Engineer: How does a binder grip a helical surface of small and branched hydrophobic side chains while accommodating the charged residues around it? That is the problem at this site on a bacterial DUF4440 domain-containing protein.

The target sequence is: MQQSEPSPADVAVLIALEEAMWRAETRFDPKFMQQHLAADFIELGRSGRRYSRAQCLAAPPQTIGCRLPLSNLELRLLDADTAQLLYDSIVTRETGELEYTHRSSLWTRTANGWVMRFHQGTPFVPDELNA

The starting 94-residue minibinder is: DEEFKKELEENYKKFLKYLKEVAKEYGVELDDSTLEFFKALFKSLFKYFKKKGFENVDSEEFAEEFQKVSKENPGNYPGMIIFALGFAKYLEEQ

Predicted structure:
């Protein structure tokens, strides 16, 4: 299968958008979220719970202790209007413990810009902690 | 040096036009300190593209470069999104 490389323009926009989802200022801004979550958005959270768009929009504002820039980020253009971001999130809990999660996001290009269609988190323990 | 400095200023003016268009669409005013920071970001990315050649940029390598140069972004909403959209329009013109 022949795949196009994502343009630098798309790389810059998609990285900025994904990281904005991890900043409290944008994550809990109704305008940003309504603009950048697809109507049929679904999340499979790291807890194993499924969340709808409405549930994500209704989440109360809170601190997000996520390390930025996102670690191990890879962008794959699945077709001209569909992109996947793969990365690891590292979140500091209030207890001081670090929470590690493999993340996958699917974005689609629309007339009004990119929207996130799907997000999934899978907990993991980094190799350093297993040793 | 002087040739690079002249080229940088010419290309920054092209970028700035798009940056202001995007900011207007988002209803955001860009204060002088934010513009100064965005100019420094643009300069870093422009140097990268000039070194590589615009047609030779690898997407994985650029993703790393973009994250590196944006790491010290001022945390105002929606600053980096506006920068990225303006830069994307600039790149599409090239």
């Amino acid at each position: 299968m022949q795949q196009s490389e994502p343009s630098p323009a798309d790389v810059a926009v998609l990285i900025a958008l994904e990281e904005a989802m991890w900043r409290a200022e944008t994550r809990f801004d109704p305008k940003f979220m309504q603009q950048h979550l697809a109507a049929d958005f679904i999340e499979l959270g790291r807890s194993g719970r499924r969340y709808s768009r409405a549930q994500c929009l209704a989440a109360p504002p809170q601190t997000i202790g996520c390390r930025l820039p996102l670690s191990n980020l890879e962008l794959r253009l699945l077709d001209a209007d569909t992109a996947q971001l793969l990365y690891d999130s590292i979140v500091t809990r209030e207890t001081g413990e670090l929470e590690y999660t493999h993340r996958s996001s699917l974005w689609t290009r629309t007339a009004n810009g990119w929207v996130m269609r799907f997000h999934q988190g899978t907990p993991f323990v980094p190799d350093e902690l297993n040793a | 040096d002087e040739e690079f400095k002249k080229e940088l200023e010419e290309n920054y003016k092209k970028f700035l036009k798009y940056l202001k268009e995007v900011a207007k669409e988002y209803g955001v005013e860009l204060d002088d300190s934010t513009l100064e920071f965005f100019k420094a970001l643009f300069k870093s990315l422009f140097k990268y593209f000039k070194k590589k050649g615009f047609e030779n940029v690898d997407s994985e390598e650029f993703a790393e470069e973009f994250q590196k140069v944006s790491k010290e972004n001022p945390g105002n909403y929606p600053g980096m999104i506006i920068f990225a959209l303006g830069f994307a329009k600039y790149l599409e013109e090239q």

Analyst: All structures and binding outcomes here are computed predictions, not measurements. The binder starts with its third and fourth helices against the target helix carrying Pro8, Ala12, Ile15 and Ala20.

Engineer: Take glutamine 67 to arginine. In the binder's third helix, Gln67 touches target Ile15, Pro69 and Leu73, and hydrogen-bonds to Glu19 and the Leu70 backbone. Any binding benefit?

Analyst: None. It's a large predicted liability, and no reliable complex emerges. Arginine could in principle pair with target Glu19, but probably fits poorly where the shorter amide sits.

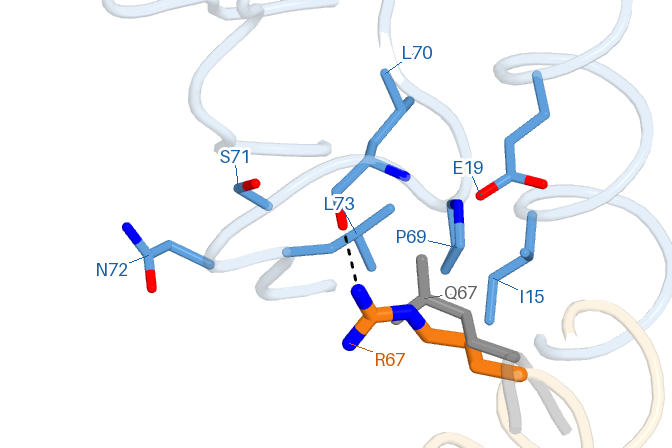
Glutamine 67 to arginine, with the old side chain gray, the new one orange, and target residues including Ile15, Glu19 and Leu70 blue. These views use one predicted model apiece and draw its polar contacts as dashes; the discussion ignores those that don't recur across predictions.

Engineer: Could you tell me whether alanine 63 to tryptophan improves affinity? This third-helix alanine only grazes target Val11 and Ile15.

Analyst: No, predicted affinity drops sharply, and the binder's placement becomes uncertain. There is probably too little room for an indole ring.

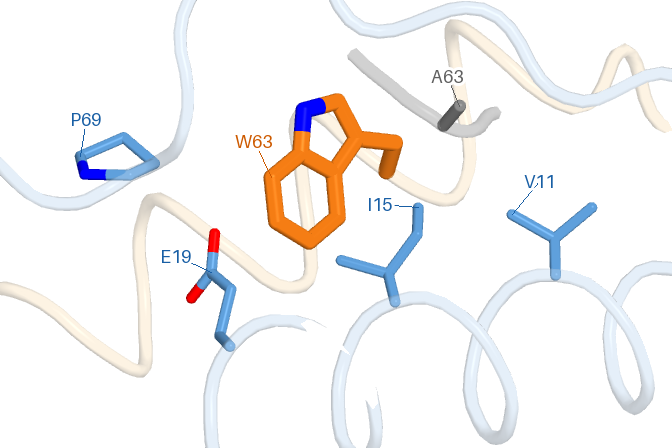
Alanine 63 to tryptophan, with target Val11 and Ile15.

Engineer: Consider tyrosine 77 to isoleucine with methionine 80 to threonine. The loop tyrosine rests against target Glu25 and Thr26, while the fourth-helix methionine brushes Ala16. Is binding left intact?

Analyst: No, the pair impairs modelled binding. Ile77 meets target Arg23 instead, Thr80 still brushes Ala16, and binder Ser59 adds packing against target Glu5. Smaller side chains may bury less surface, but neither substitution can be singled out.

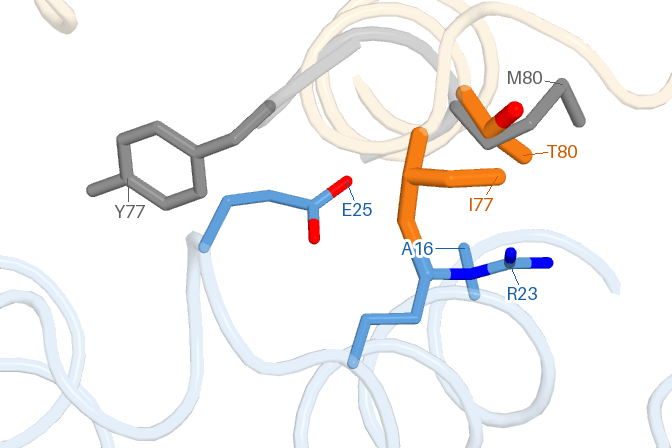
Tyrosine 77 to isoleucine and methionine 80 to threonine near target Ala16, Arg23 and Glu25, with the old binder overlaid on the new pose.

Engineer: Any benefit from glutamine 67 to methionine, replacing the amide that bonds to target Glu19 and Leu70?

Analyst: None, it's a predicted liability. Methionine lies against target Ile15, Pro69, Leu70 and Leu73 but makes neither hydrogen bond, suggesting that filling this space is not enough.

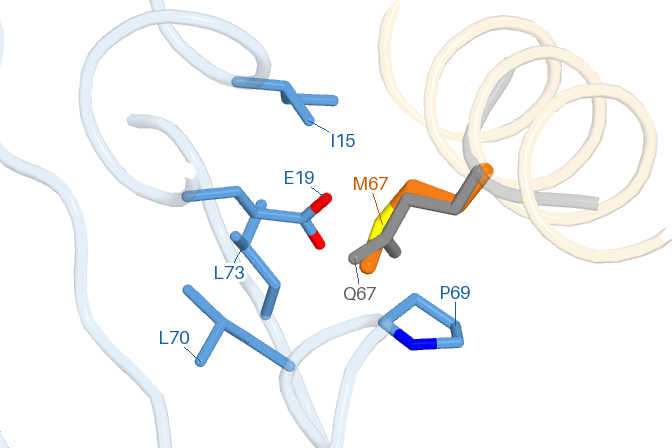
Glutamine 67 to methionine, with target Ile15, Glu19 and Leu70.

Engineer: Does affinity improve with lysine 71 to glutamine plus tyrosine 77 to arginine? These loop residues touch target Pro69 and the Glu25–Thr26 pair, respectively.

Analyst: No, computed affinity is about steady. Gln71 keeps target Pro69, while Arg77 lies against target Arg23 despite their like charges. Binder Ile81 trades target Ala20 and Phe32 for Ala16. These shifts may offset each other, and the starting design remains the best so far.

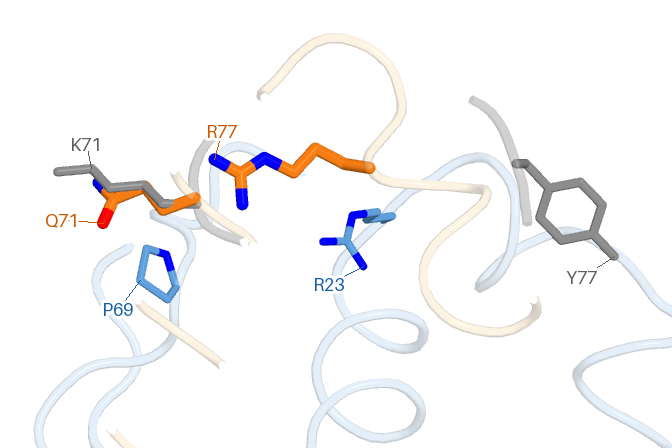
Lysine 71 to glutamine and tyrosine 77 to arginine near target Arg23 and Pro69, with the old binder overlaid on the new pose.

Engineer: Does isoleucine 81 to valine leave binding intact? This fourth-helix isoleucine contacts target Ala20 and Phe32.

Analyst: Yes, and it improves predicted binding. Valine settles against target Ala16 and Leu17. Binder Tyr26 gains contact with target Gln35 and a hydrogen bond to His36, and binder Ser59 adds packing against target Glu5. Losing one carbon may let the binder seat better. This becomes the best design so far, so Val81 carries forward.

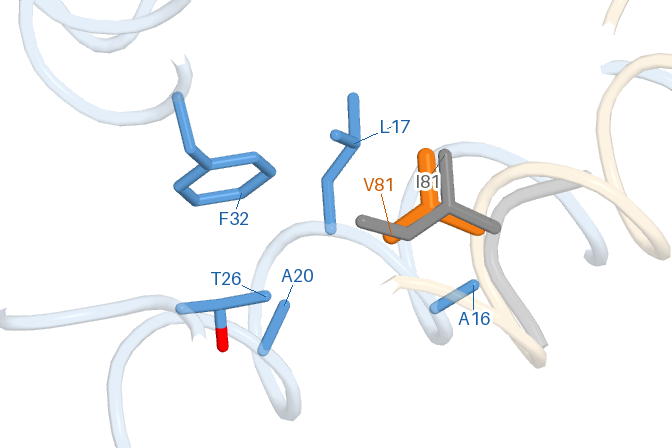
Isoleucine 81 to valine, with target Ala16, Leu17, Ala20 and Phe32.

Engineer: Any benefit from serine 59 to asparagine? Early in the third helix, the serine touches target Glu5 and Pro6, bonding to Glu5 through both side chain and backbone.

Analyst: None, modelled binding weakens. Asparagine bonds to the target's Pro6 backbone and touches Val11 and Leu77 instead. Binder Tyr77 also loses a hydrogen bond it makes to target Asp29 in the best design so far. The new contacts apparently fail to repay the losses.

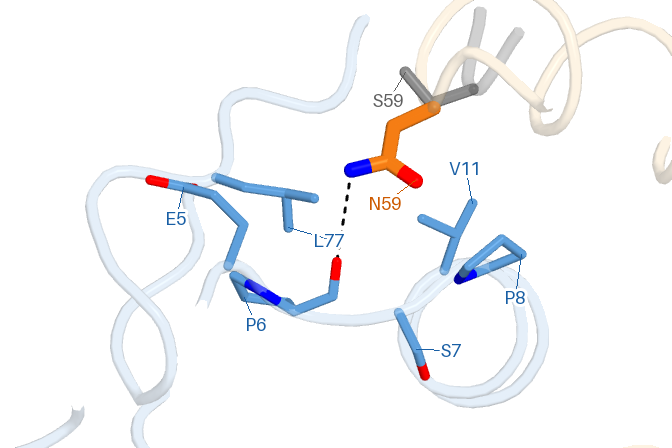
Serine 59 to asparagine, with target Glu5, Pro6, Val11 and Leu77.

Engineer: Would lysine 6 to glutamate with serine 59 to phenylalanine improve affinity? The first-helix lysine has no consistent target contact, while the serine bonds to target Glu5.

Analyst: No, predicted affinity drops. Phe59 touches target Glu5 and Pro6 without hydrogen bonding, and contacts with target Leu73 and Asp29 disappear. Losing the Glu5 bonds would explain both serine replacements, though binder Glu6 may contribute.

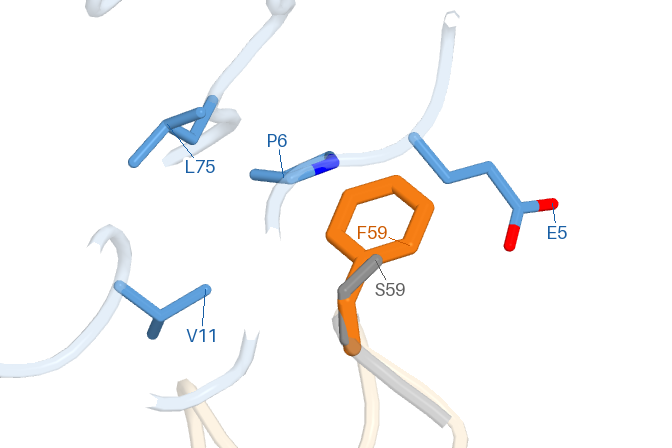
Serine 59 to phenylalanine, with target Glu5 and Pro6.

Engineer: Take tyrosine 26 to alanine with valine 81 to serine. The first-helix tyrosine bonds to target Gln35 and His36, and the valine touches Ala16 and Leu17. Does binding stay intact?

Analyst: No, it is severely impaired in the prediction, with no dependable bound arrangement. Removing the ring and putting a hydroxyl against hydrophobic residues could each be costly.

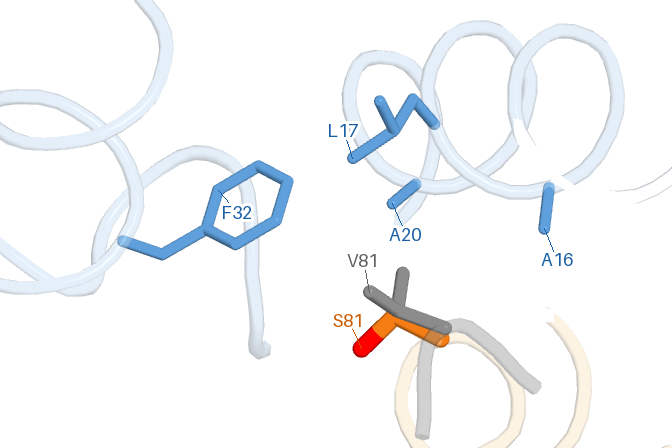
Valine 81 to serine near target Ala16 and Leu17, with the variant overlaid on the earlier design's pose.

Engineer: Any benefit from proline 74 to glycine with alanine 88 to leucine? The loop proline makes no lasting target contact, and the fourth-helix alanine faces target Ala9.

Analyst: None. The pair is a major predicted liability and leaves the docking unresolved. Leucine may crowd the helices apart, or glycine may loosen the loop.

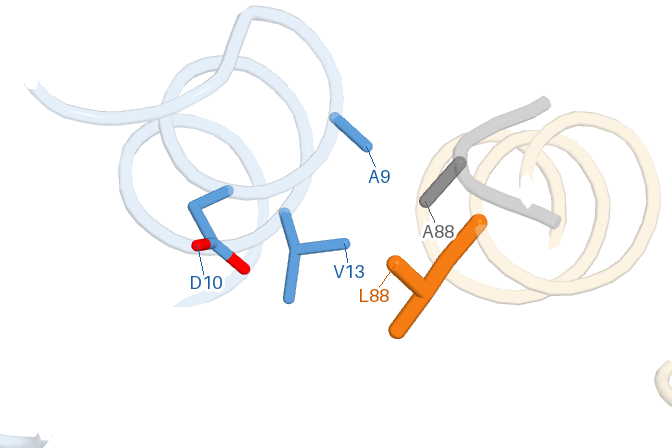
Alanine 88 to leucine, with target Ala9, Asp10 and Val13.

Engineer: Can you say whether aspartate 58 to glutamine with valine 81 to serine improves affinity? The loop aspartate lies near the similarly charged target Glu5, and the valine against Ala16 and Leu17.

Analyst: No, computed affinity falls steeply, without a trustworthy complex. Any relief of repulsion is apparently outweighed. Both Ser81 variants fare badly, which suggests this position needs a hydrophobic group, though neither isolates it.

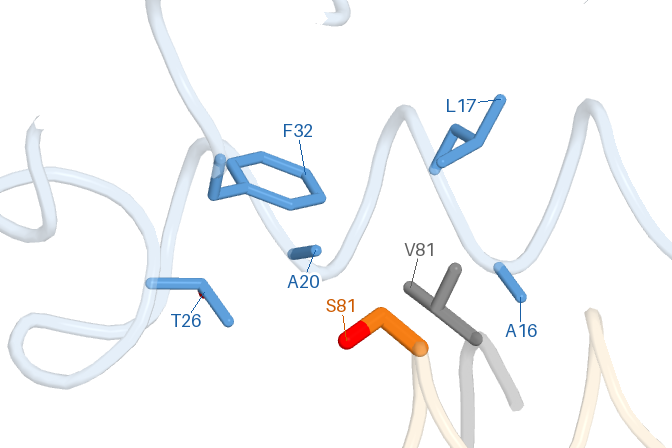
Valine 81 to serine, with target Ala16, Leu17 and Phe32.

Engineer: Do tyrosine 77 to histidine and alanine 88 to valine leave binding intact? The tyrosine touches target Glu25, Thr26 and Asp29, bonding to the last, and the alanine meets Ala9.

Analyst: No, predicted binding is far weaker, and the contacts cannot be read reliably. Crowding at binder position 88 is again plausible, but histidine may share the blame.

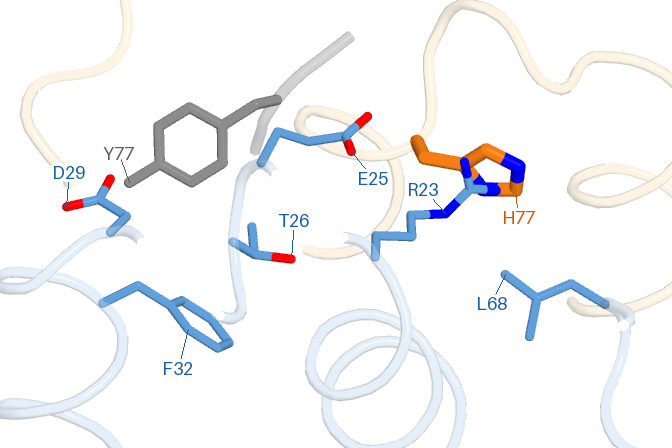
Tyrosine 77 to histidine near target Glu25, Thr26 and Asp29, with the variant overlaid on the earlier design's pose.

Engineer: Any benefit from methionine 80 to leucine with alanine 88 to valine? The methionine skims target Ala16, and the alanine sits against Ala9.

Analyst: None, it's a heavy predicted liability with no convincing placement. All three variants enlarging Ala88 fare this way with different partners, so tight space opposite target Ala9 is the simplest inference.

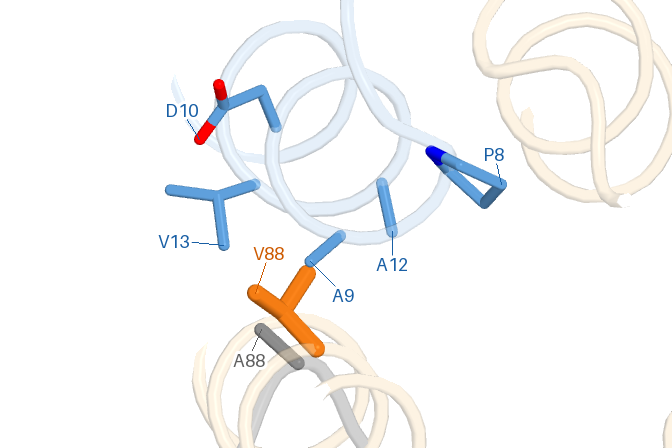
Alanine 88 to valine near target Ala9 and Val13, with the variant overlaid on the earlier design's pose.

Engineer: Does affinity improve with tyrosine 26 to glutamate and phenylalanine 66 to aspartate? The tyrosine bonds to target Gln35 and His36, and the third-helix phenylalanine covers Ala12 and Ile15.

Analyst: No, expected affinity plunges, and no clear binding mode remains. Burying a carboxylate against hydrocarbon is probably expensive, although its effect cannot be separated from losing the tyrosine.

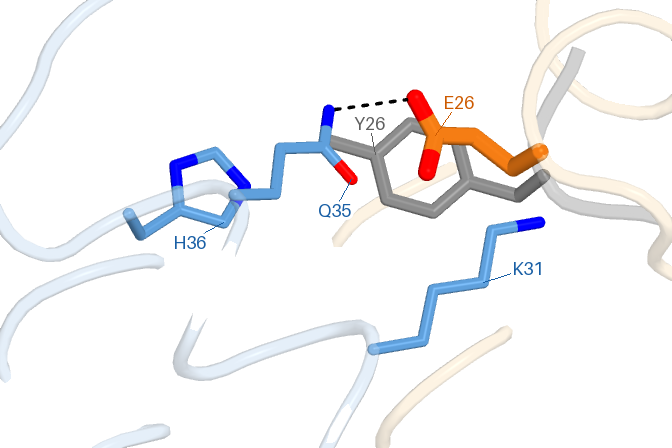
Tyrosine 26 to glutamate, with target Lys31, Gln35 and His36.

Engineer: Does valine 81 to methionine, at the contact with target Ala16 and Leu17, leave binding intact?

Analyst: No, it impairs modelled binding. Methionine reaches target Thr26 and Phe32 instead, binder Phe62 and Ala84 lose target Ala12, and binder Glu92 meets target Ala9 but nears the like-charged Asp10. The longer side chain may shift the helices out of their close fit.

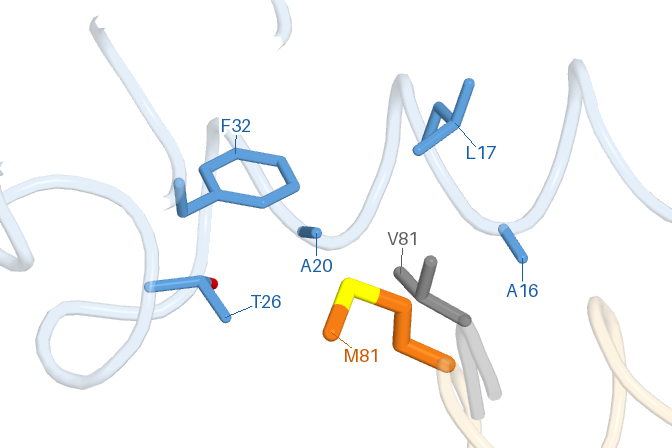
Valine 81 to methionine, with target Ala16, Leu17, Thr26 and Phe32.

Engineer: Any benefit from tyrosine 77 to phenylalanine? The tyrosine lies along target Glu25, Thr26 and Asp29, with a hydrogen bond to Asp29.

Analyst: No predicted benefit, and no real harm. Phenylalanine keeps all three neighbours without the bond, while binder Tyr26 loses target Gln35. The hydroxyl at position 77 seems dispensable, but the substitution is not carried forward.

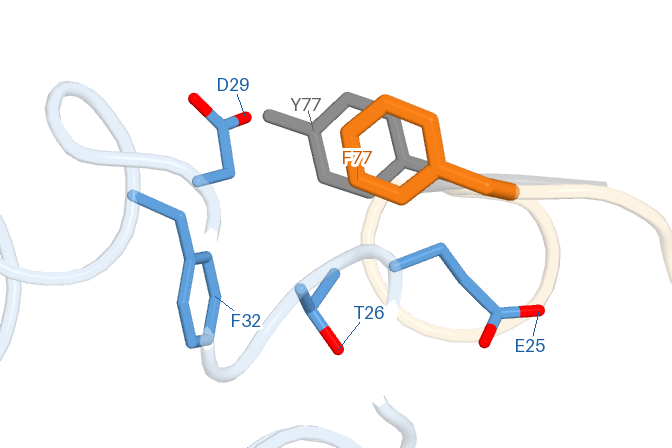
Tyrosine 77 to phenylalanine, with target Glu25, Thr26 and Asp29.

Engineer: Could you tell me whether tyrosine 77 to isoleucine with leucine 85 to isoleucine improves affinity? The tyrosine has those same contacts, and the fourth-helix leucine touches target Val13.

Analyst: Yes, predicted affinity improves, making this the best design so far. Ile85 keeps target Val13, and Ile77 only grazes Glu25. Binder Asn73 gains a hydrogen bond to target Glu25, and binder Pro78 reaches target Phe32, although one bond each to target Gln35 and Glu5 is lost. The loop may settle better, but neither substitution earns sole credit, especially as Ile77 also appears in the poorer Thr80 variant.

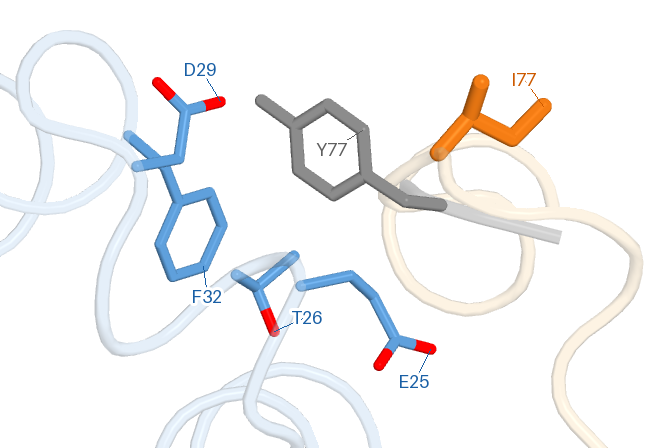
Tyrosine 77 to isoleucine, with target Glu25, Thr26, Asp29 and Phe32.

Engineer: Does proline 78 to leucine leave binding intact? This loop proline rests on target Thr26 and Phe32.

Analyst: No, computed binding weakens. Leucine keeps only Thr26. Binder Ile77 picks up target Arg23 and Thr26, but binder Asn73 loses target Arg23 and Glu25. Proline's rigid ring probably helps shape the loop.

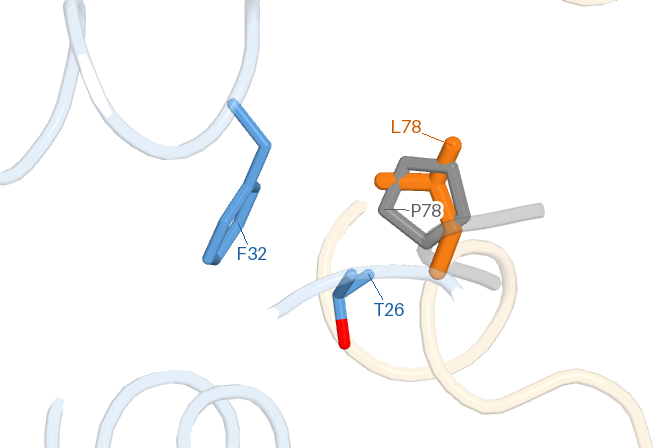
Proline 78 to leucine, with target Thr26 and Phe32.

Engineer: Which design is best overall?

Analyst: The one combining isoleucine 81 to valine, tyrosine 77 to isoleucine and leucine 85 to isoleucine. It is predicted to bind far better than the start, with a confidently modelled interface.

Its sequence is: DEEFKKELEENYKKFLKYLKEVAKEYGVELDDSTLEFFKALFKSLFKYFKKKGFENVDSEEFAEEFQKVSKENPGNIPGMVIFAIGFAKYLEEQ

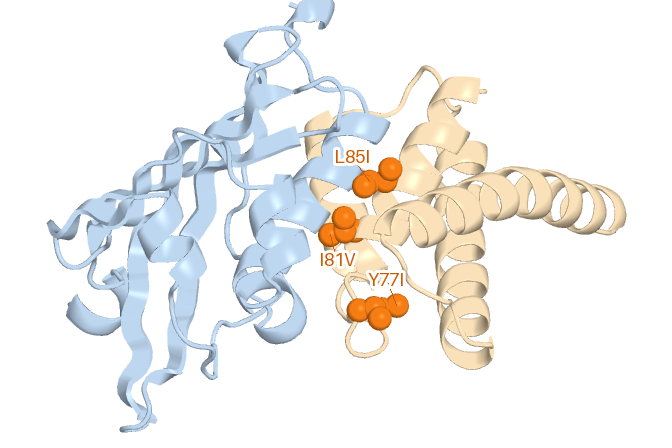
The final complex, with the target pale blue, the binder pale orange, and side chains that differ from the start as orange spheres.

Engineer: What does this target want from a binder?

Analyst: The predictions favor a close hydrophobic fit along the target helix. Binder Phe62 and Phe66 cover target Pro8, Val11, Ala12 and Ile15, while binder Ala84, Ile85, Ala88 and Leu91 line the stretch from Pro8 to Val13. At binder position 81 they favor compact valine, facing target Ala16, Leu17 and Phe32.

Around that core, they favor neutral hydrogen-bonding groups: Gln67 for target Glu19 and the Leu70 backbone, and Ser59 for target Glu5. Binder Pro78 appears to support the loop, and Tyr26 and Asn73 add bonds whose separate worth is untested. Position 77 is more tolerant.

The predictions argue against bulk at binder position 63, longer side chains at 81, and giving up the hydrogen bonds at 59 or 67. Paired substitutions also suggest avoiding anything larger than alanine at 88, a polar group at 81, or a charge at 66.